Designing a nanobody against a Legionella LuxR family regulator

The surface we are covering belongs to a LuxR family transcriptional regulator from Legionella. It is a patch of strands and loops, with greasy side chains in the middle and polar and charged ones around them. Every structure and outcome here comes from computation, with no experiment behind it.

Here is the target: MKTEELLLLNHLEHLFELASVNVYSKDIKGCFMSSNQTMLEVNNIPSEQDILGATDYDLAWKEQAPALIKNDQEVIQTNKAKTYIEPVWLNGEQLHCYISHKRPLRTSLGKVIGVFGLSFLLEDENSFINTVNEITALSNSNLSKQIQDVGEQPFLRGRHLTKRQMDCLYYLVKGMTIKQIANTLNLSPKTVEHYLDAVKVKLKCRNRTELITTALQMPAIREQL

And here is the starting nanobody, numbered sequentially along its chain: QVQLQESGGGLVQPGGSLRLSCAASGLTRGNYVMGWFRQAPGKEREFVAMIIWTSGTTDYADSVKGRFTISRDNGKNTVYLQMDSLKPEDTAVYYCAAIRGFTGDVDYPESYASWGQGTQVTVSS

Modelled complex:
């Protein structure tokens, strides 16, 4: 391998780490084949050795593993790259939305052996785009515009909800009263009202009808229904 | 470290069959790509077949597709290469290789971290 090729490869890996982009690959059964340092840190995994052979069920976002794996399988089965919005819970307290670009992982001989993925937090999209634009070959991609357009969708407004706020919203969408939600979550009705008032502010909703309508567009709510 | 031991080579007539084995020791938790390469006299080492340990996914060089089959035995940590319909041009030293994880092209010898000593396969009338 030529020295200039090694330098370019090392530079690209470094830039993805600076931009907080998860870079990974999985085989067709969803077992990790590679992972960068960012991915390890987000999941509190001590080393790459500990993630190889693991699945999304072994990661911090394990509750969302079925949805993540479904997306992986779609890419493998269609043999076409696709970009996804993948909401996950990190550290148990906040919903985070990843923009995930997934593509079939192929050998140089063309055999599909798994999925390759890049993912980053939606709130970090401008930093990622700027970093990629500094790398000569990736500027002005449709991905940059697609990320910007998706970030303005109402269903992504919930990416900063706490788990308690999301739980209250979830049960409200299922038709539970404030009192029923309070009993289910072992909270007072006043506390539930406080959480739902905070959710309305975060989702920029004026009333309960708008709140429910917006929540039904959120994958984290819809996939659980 | 992973250590690899090939066996099963020998002399065979054209149209015959051989089965190579590669016993792996020192495997740790993880996902491995196991491969077979071969080197004929005066030629570069070339890709023959690969298998991803956990998924069982395989791929082959065009020159051996339909004639060779790679497989694994999880209980014995062993990879096999069944070689059928052998031709004189299959004559080579066959090497087993392994890499933990997957970072590049599986048909490049440089992608693999561990290698066996090789076993001779000779196909002649």
């Amino acid at each position: 391998m030529k020295t200039e090729e090694l330098l370019l490869l090392n530079h690209l890996e470094h830039l993805f780490e600076l931009a907080s982009v998860n870079v990974y690959s999985k085989d067709i059964k969803g077992c990790f084949m590679s992972s960068n340092q960012t991915m390890l840190e987000v999941n509190n995994i001590p080393s790459e050795q500990d993630i190889l052979g693991a699945t999304d069920y072994d990661l911090a976002w394990k509750e969302q593993a079925p949805a993540l794996i479904k997306n992986d399988q779609e890419v493998i089965q269609t043999n076409k790259a696709k970009t996804y919005i993948e909401p996950v819970w990190l550290n148990g307290e906040q919903l985070h939305c990843y923009i995930s670009h997934k593509r079939p992982l192929r050998t140089s001989l063309g055999k599909v052996i798994g999925v390759f993925g890049l993912s980053f937090l939606l709130e970090d999209e401008n930093s990622f785009i700027n970093t990629v634009n500094e790398i000569t070959a990736l500027s002005n991609s449709n991905l940059s515009k697609q990320i910007q357009d998706v970030g303005e969708q109402p269903f992504l407004r919930g990416r900063h909800l706490t788990k308690r706020q999301m739980d209250c919203l979830y049960y409200l969408v299922k038709g539970m009263t404030i009192k029923q939600i309070a009993n289910t979550l072992n909270l007072s009705p006043k506390t539930v009202e406080h959480y739902l008032d905070a959710v309305k502010v975060k989702l920029k909703c004026r009333n309960r009808t708008e709140l429910i309508t917006t929540a039904l567009q959120m994958p984290a709510i819809r996939e659980q229904l | 470290q992973v250590q690899l031991q090939e066996s099963g080579g020998g002399l065979v007539q054209p149209g015959g069959s051989l089965r190579l084995s590669c016993a792996a020791s020192g495997l740790t938790r993880g996902n491995y790509v196991m491969g077979w390469f071969r080197q004929a006299p005066g030629k570069e080492r070339e890709f023959v077949a690969m298998i991803i340990w956990t998924s069982g996914t395989t791929d082959y060089a065009d020159s051996v597709k339909g004639r060779f089959t790679i497989s694994r035995d999880n209980g014995k940590n062993t990879v096999y290469l069944q070689m059928d319909s052998l031709k004189p041009e299959d004559t080579a030293v066959y090497y087993c290789a392994a890499i933990r994880g997957f970072t590049g092209d599986v048909d490049y010898p440089e992608s693999y971290a561990s290698w066996g000593q090789g076993t001779q396969v000779t196909v002649s009338s």

At the outset, the binder's Phe102, in CDR3, rests on target Met33, Leu105 and Ile113. Binder Asn31 and Thr54 hydrogen-bond to target Asp27, while binder Asp59 and Asp107 hold the target loop running from Thr107 to Lys111. Substitutions are always in the binder, and each step is compared with the reference, the best design so far.

Step 1. When G30R/D59Q/R100D/D107L is modeled, the complex is greatly destabilized. In the reference, binder Asp59, Arg100 and Asp107 hydrogen-bond to target Thr107, the Gln49 backbone and Ser108, respectively, while Gly30 merely grazes the surface. Leucine cannot replace that bonding, and R100D reverses a charge. The variant has no reliable pose, however, so we cannot single out a cause.

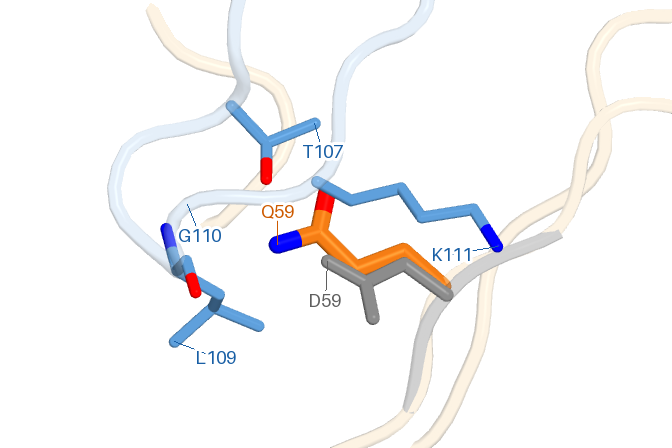
D59Q laid onto the earlier pose, with the old side chain gray, the new one orange, and target Thr107, Leu109, Gly110 and Lys111 blue. These views use one predicted model apiece and draw its polar contacts as dashes; the text follows the consensus of the predictions, so the two can differ.

Step 2. The predicted effect of T54S/F102P/D105N/D107T on target engagement is a steep decline. No trustworthy pose emerges. Binder Phe102 makes a backbone hydrogen bond with target Met33, and proline lacks both its aromatic ring and its amide hydrogen. That is a plausible culprit, but the contacts of binder Thr54 with target Asp27, and of binder Asp105 and Asp107 with target Ser108, are also at stake.

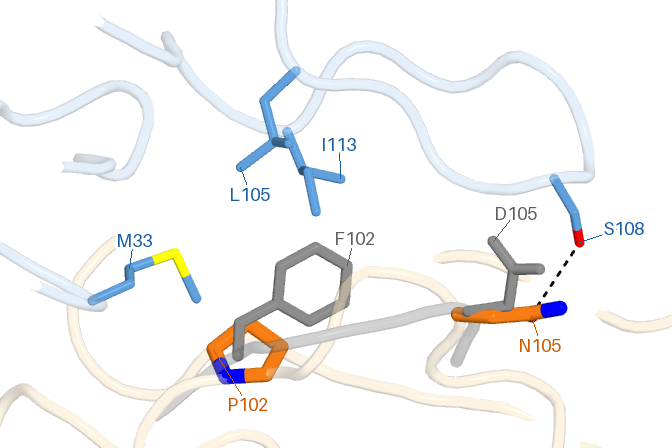
F102P and D105N, shown with target Met33, Leu105, Ser108 and Ile113.

Step 3. For T54L, the computed verdict is beneficial. This CDR2 position gives up its hydrogen bond to target Asp27, keeps its contact with Cys31 and now reaches Gly53. A larger hydrophobic side chain seems to be worth more here than the hydroxyl. Leu54 goes into the reference.

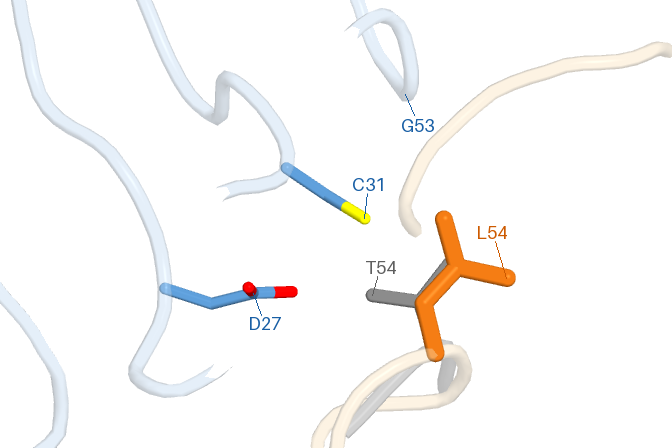
T54L beside target Asp27, Cys31 and Gly53.

Step 4. L54I/G56D/D59Y/Y108I is predicted to strengthen binding. The binder repositions, and its Ile54 lies against target Met33, Leu52 and Gly53. Binder Tyr59 rests on target Lys111, Ile108 meets target Ser108, and Asp56 only brushes target Lys29. The hydrogen bond to target Asp27 from binder Asn31 disappears, while binder Ser55 now bonds to Asp27 and, through its backbone, to Lys29. The gain belongs to the whole set, which we carry forward.

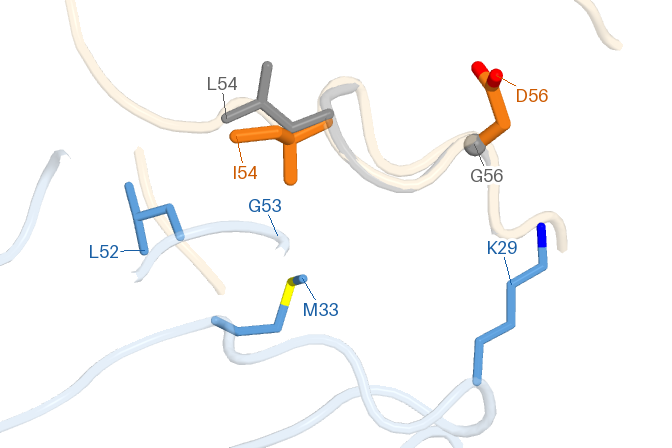
L54I and G56D, with the old binder laid onto the new pose, near target Lys29, Met33, Leu52 and Gly53.

Step 5. S55F/D56Y/Y59L is expected to impair binding severely. The model cannot place this variant with confidence. Phenylalanine removes the small hydroxyl side chain that binder Ser55 offers target Asp27, and tyrosine adds bulk next door. Crowding is a reasonable guess, although binder position 59 also loses the ring that lay on target Lys111.

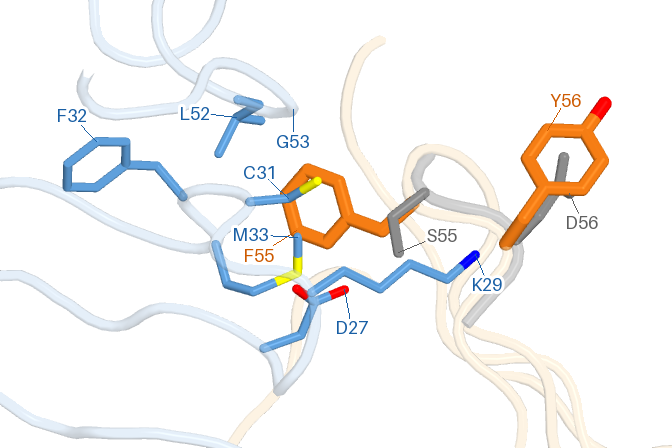
S55F and D56Y laid onto the earlier pose, near target Asp27, Lys29, Cys31 and Met33.

Step 6. When I52D/G104H/I108Q is modeled, the complex is far less stable. Binder Ile52, which sat against target Met33, becomes a charge facing a greasy surface. Histidine adds a ring where binder Gly104 skimmed target Arg106, Thr107 and Ile113, and binder Ile108, beside target Ser108, turns polar. Burying an aspartate could be costly, but without a dependable pose that remains an inference.

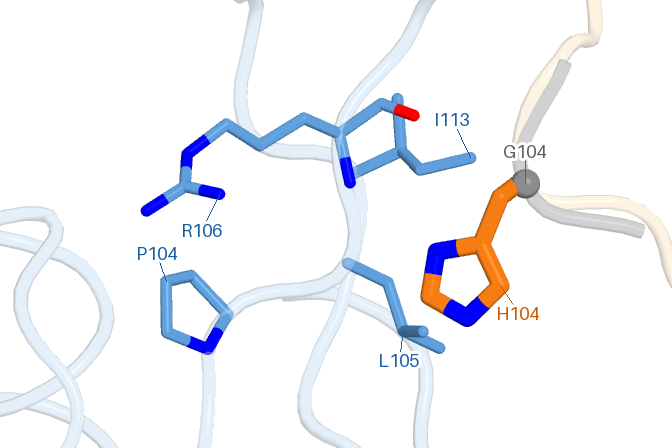
G104H laid onto the earlier pose, among target Pro104, Leu105, Arg106 and Ile113.

Step 7. The computed effect of D107S is a large drop in target engagement. Binder Asp107 lies against target Thr107 and Ser108, bonding to both the side chain and the backbone of Ser108. Serine keeps only the side-chain bond. The pose shifts, and although new contacts form, binder Thr57 loses its hydrogen bond to target Asp27. The carboxylate appears to anchor CDR3 in a way that a short hydroxyl cannot.

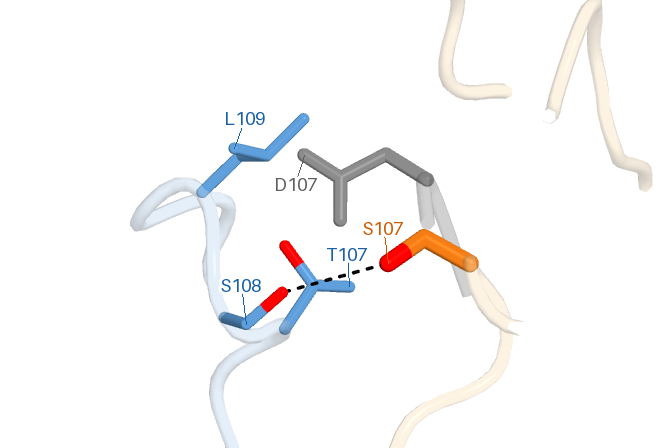
D107S against target Thr107, Ser108 and Leu109.

Step 8. F102M receives a strongly detrimental verdict in the model. Methionine still touches target Met33 and Ile113, but no longer Leu105. That modest change hardly accounts for so large a penalty. Perhaps a flat, rigid ring fills this hydrophobic patch better than a flexible chain does.

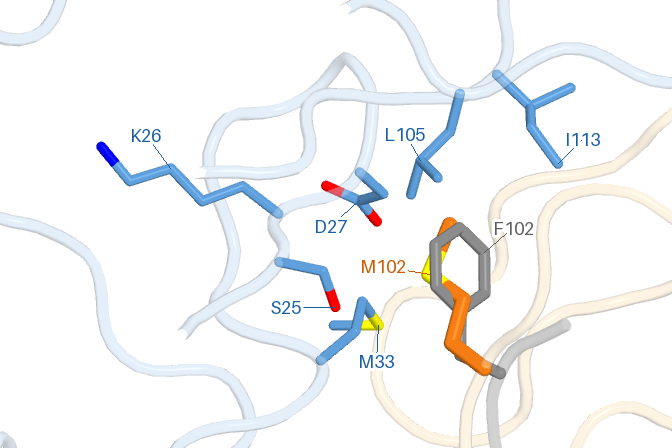
F102M with target residues including Met33, Leu105 and Ile113.

Step 9. S55I/D56Y/F102L/G104W is expected to weaken binding drastically. We get no credible pose. The binder loses the Ser55 hydroxyl at target Asp27 and the Phe102 ring on the hydrophobic patch, while large aromatics replace the lightly engaged Asp56 and Gly104. Losing the ring fits the previous step, but any of these could contribute.

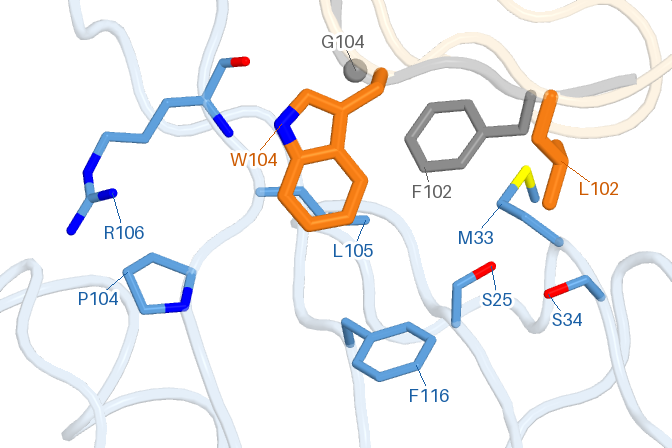
F102L and G104W laid onto the earlier pose, near target Met33, Leu105, Arg106 and Phe116.

Step 10. R29Q/G104E/I108N is predicted to improve binding. Where glycine hardly touched, binder Glu104 forms a salt bridge with target Arg103, hydrogen-bonds to the backbones of Met1 and Arg106, and leans on Leu105. Binder Gln29, in CDR1, keeps the contact with target Gln49, and Asn108 eases away from target Ser108. Binder Asp107 also gains hydrogen bonds to target Thr107 and the Leu109 backbone. Glu104 is the conspicuous change, but this step does not isolate it. The full set becomes the reference.

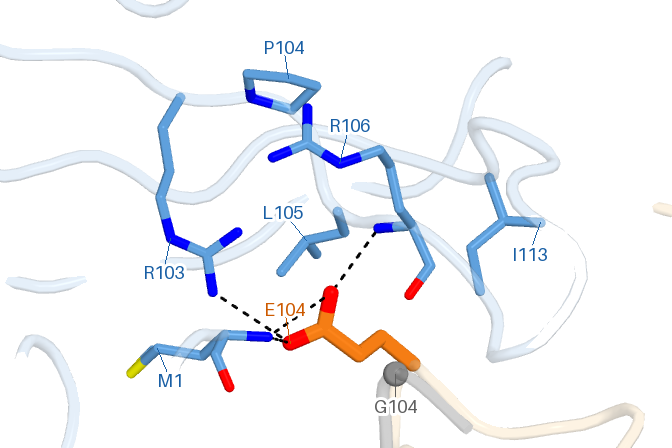
G104E among target Met1, Arg103, Leu105 and Arg106.

Step 11. When Q29R/N31D/D56G is modeled, the complex is heavily destabilized. Yet little changes at the interface. Binder Arg29 still meets target Gln49, Asp31 settles against target Leu52, and Gly56 remains marginal, while Asp107 loses its packing with target Leu109. A charge beside leucine, or the loss of an acid near target Lys29, might hurt, but the contacts do not explain the size of the drop.

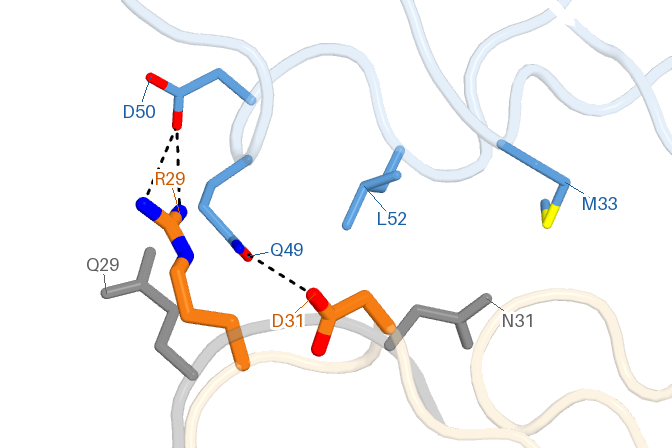
Q29R and N31D near target Met33, Gln49, Asp50 and Leu52.

Step 12. With N108I, predicted target engagement is comparable to that of the reference. Isoleucine restores the contact with target Ser108, while binder Glu104 lets go of target Met1 and binder Asp107 stops packing against target Leu109. Either these changes cancel or none matters much. We keep Asn108.

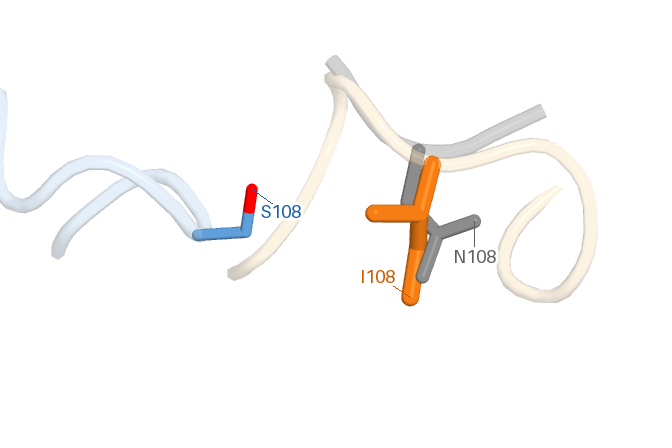
N108I next to target Ser108.

Step 13. The computed verdict on I54L/Y59T/F102Y/E104D is highly detrimental. No convincing pose is found. Tyrosine brings a hydroxyl to the greasy site of binder Phe102, threonine removes the ring lying on target Thr107 and Lys111, and aspartate shortens the side chain that reached target Arg103. Leucine at binder position 54 served well earlier, so it is a less obvious suspect. Even conservative-looking substitutions can be costly together.

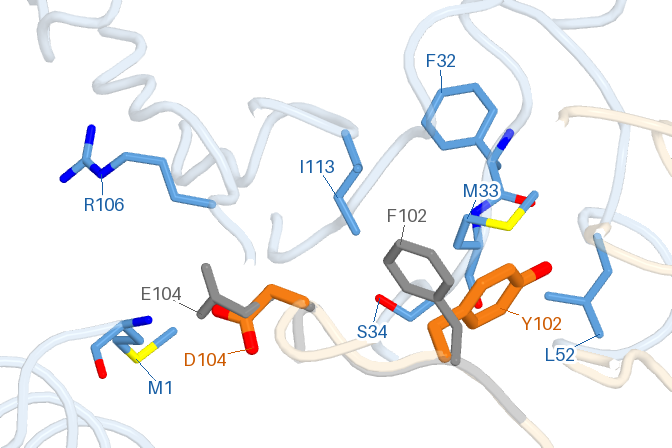
E104D and F102Y laid onto the earlier pose, near target Met1, Met33, Arg106 and Ile113.

Step 14. E104S is predicted to leave binding essentially unchanged. Serine gives up the salt bridge with target Arg103 and the contacts with Met1, but still touches Leu105 and bonds to the Arg106 backbone. So the salt bridge looks dispensable. Binder Phe102 also loses target Leu105 here, which suggests that this contact alone does not explain the F102M penalty. Glu104 stays.

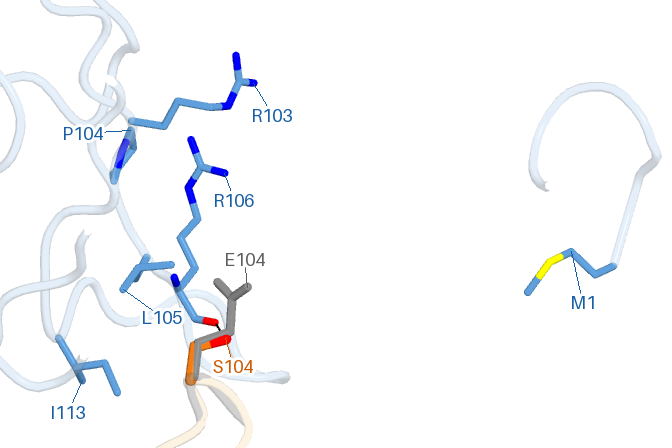
E104S with target Met1, Arg103, Leu105 and Arg106.

Step 15. G30S/I54L/S55R is expected to do great harm to binding. The binder has no well-defined placement. In the reference, its positions 30 and 54 both border target Leu52, and Ser55 sits against target Asp27, Lys29 and Cys31. Arginine could in principle pair with Asp27, but it is long and brings positive charge toward Lys29. Again a bulky replacement for Ser55 accompanies a large loss, and again it has company.

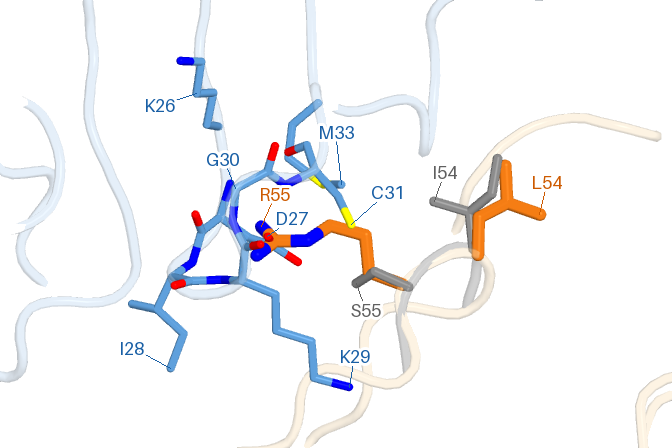
S55R and I54L laid onto the earlier pose, near target Asp27, Lys29, Cys31 and Met33.

Step 16. When Q29R is modeled, the complex is about as stable as before. Binder Arg29 keeps the contact with target Gln49 and adds a salt bridge to Asp50, while binder Glu104 loses its bond to the target's Met1 backbone. The ion pair brings no net gain, perhaps because water competes for it, and we retain Gln29. This also points to N31D, D56G or the combination as the trouble in step 11.

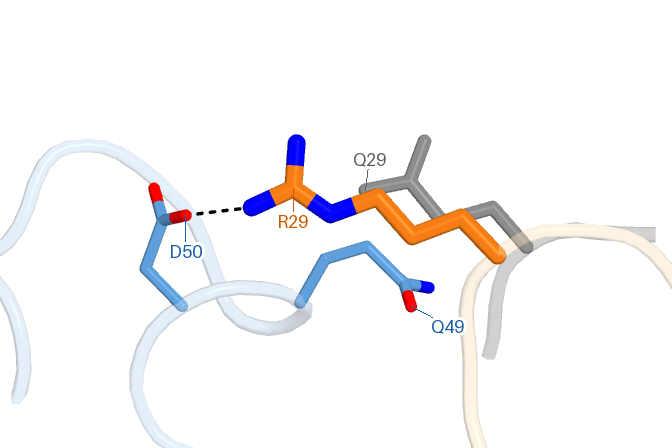
Q29R facing target Gln49 and Asp50.

Step 17. The modeled effect of G30R/I54P/D56T/T57I is a sharp fall in target engagement. The pose becomes uncertain. Isoleucine cannot make the hydrogen bond from binder Thr57 to target Asp27, and proline may distort CDR2 where Ile54 meets target Leu52 and Gly53. The substitutions at the lightly touching binder positions 30 and 56 cannot be cleared of blame either.

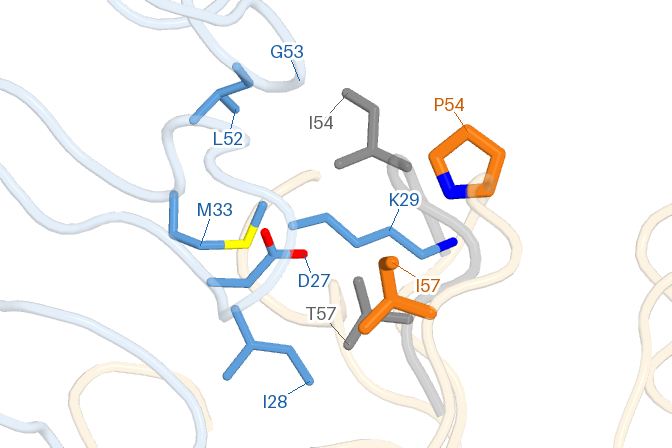
I54P and T57I laid onto the earlier pose, near target Asp27, Ile28, Lys29, Leu52 and Gly53.

The best design overall is the one from step 10, with a confidently modeled interface and far better predicted binding than the start. Relative to the starting nanobody, it carries R29Q/T54I/G56D/D59Y/G104E/Y108N.

Here is its sequence: QVQLQESGGGLVQPGGSLRLSCAASGLTQGNYVMGWFRQAPGKEREFVAMIIWISDTTYYADSVKGRFTISRDNGKNTVYLQMDSLKPEDTAVYYCAAIRGFTEDVDNPESYASWGQGTQVTVSS

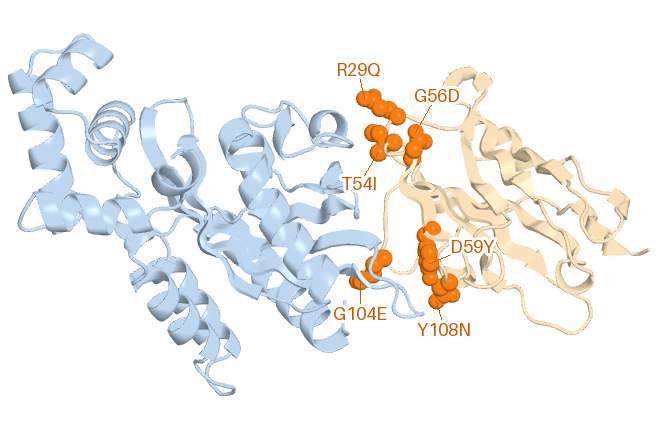
The final complex, with the target pale blue, the binder pale orange and the side chains that differ from the start as orange spheres.

So what does this target want? The predictions favor phenylalanine at binder position 102, on the patch formed by target Met33, Leu105 and Ile113, and aspartate at binder position 107, gripping the target loop from Thr107 to Leu109. Single substitutions support both. They also favor leucine or isoleucine at binder position 54, near target Gly53.

With less direct evidence, they favor the hydroxyls of binder Ser55 and Thr57 at target Asp27, hydrophobic Ile52 on target Met33, and Tyr59 along target Lys111. At binder position 104, either glutamate or serine can reach the target's Arg106 backbone. Binder position 29 accepts glutamine or arginine, and 108 accepts asparagine or isoleucine.

The predictions argue against a flexible chain in place of Phe102 and against trimming Asp107 to serine. Bulk at binder position 55, charge at 52 and proline at 54 or 102 also look risky, though each appears only alongside other substitutions. Finally, a salt bridge at the rim should not be counted on to improve predicted binding.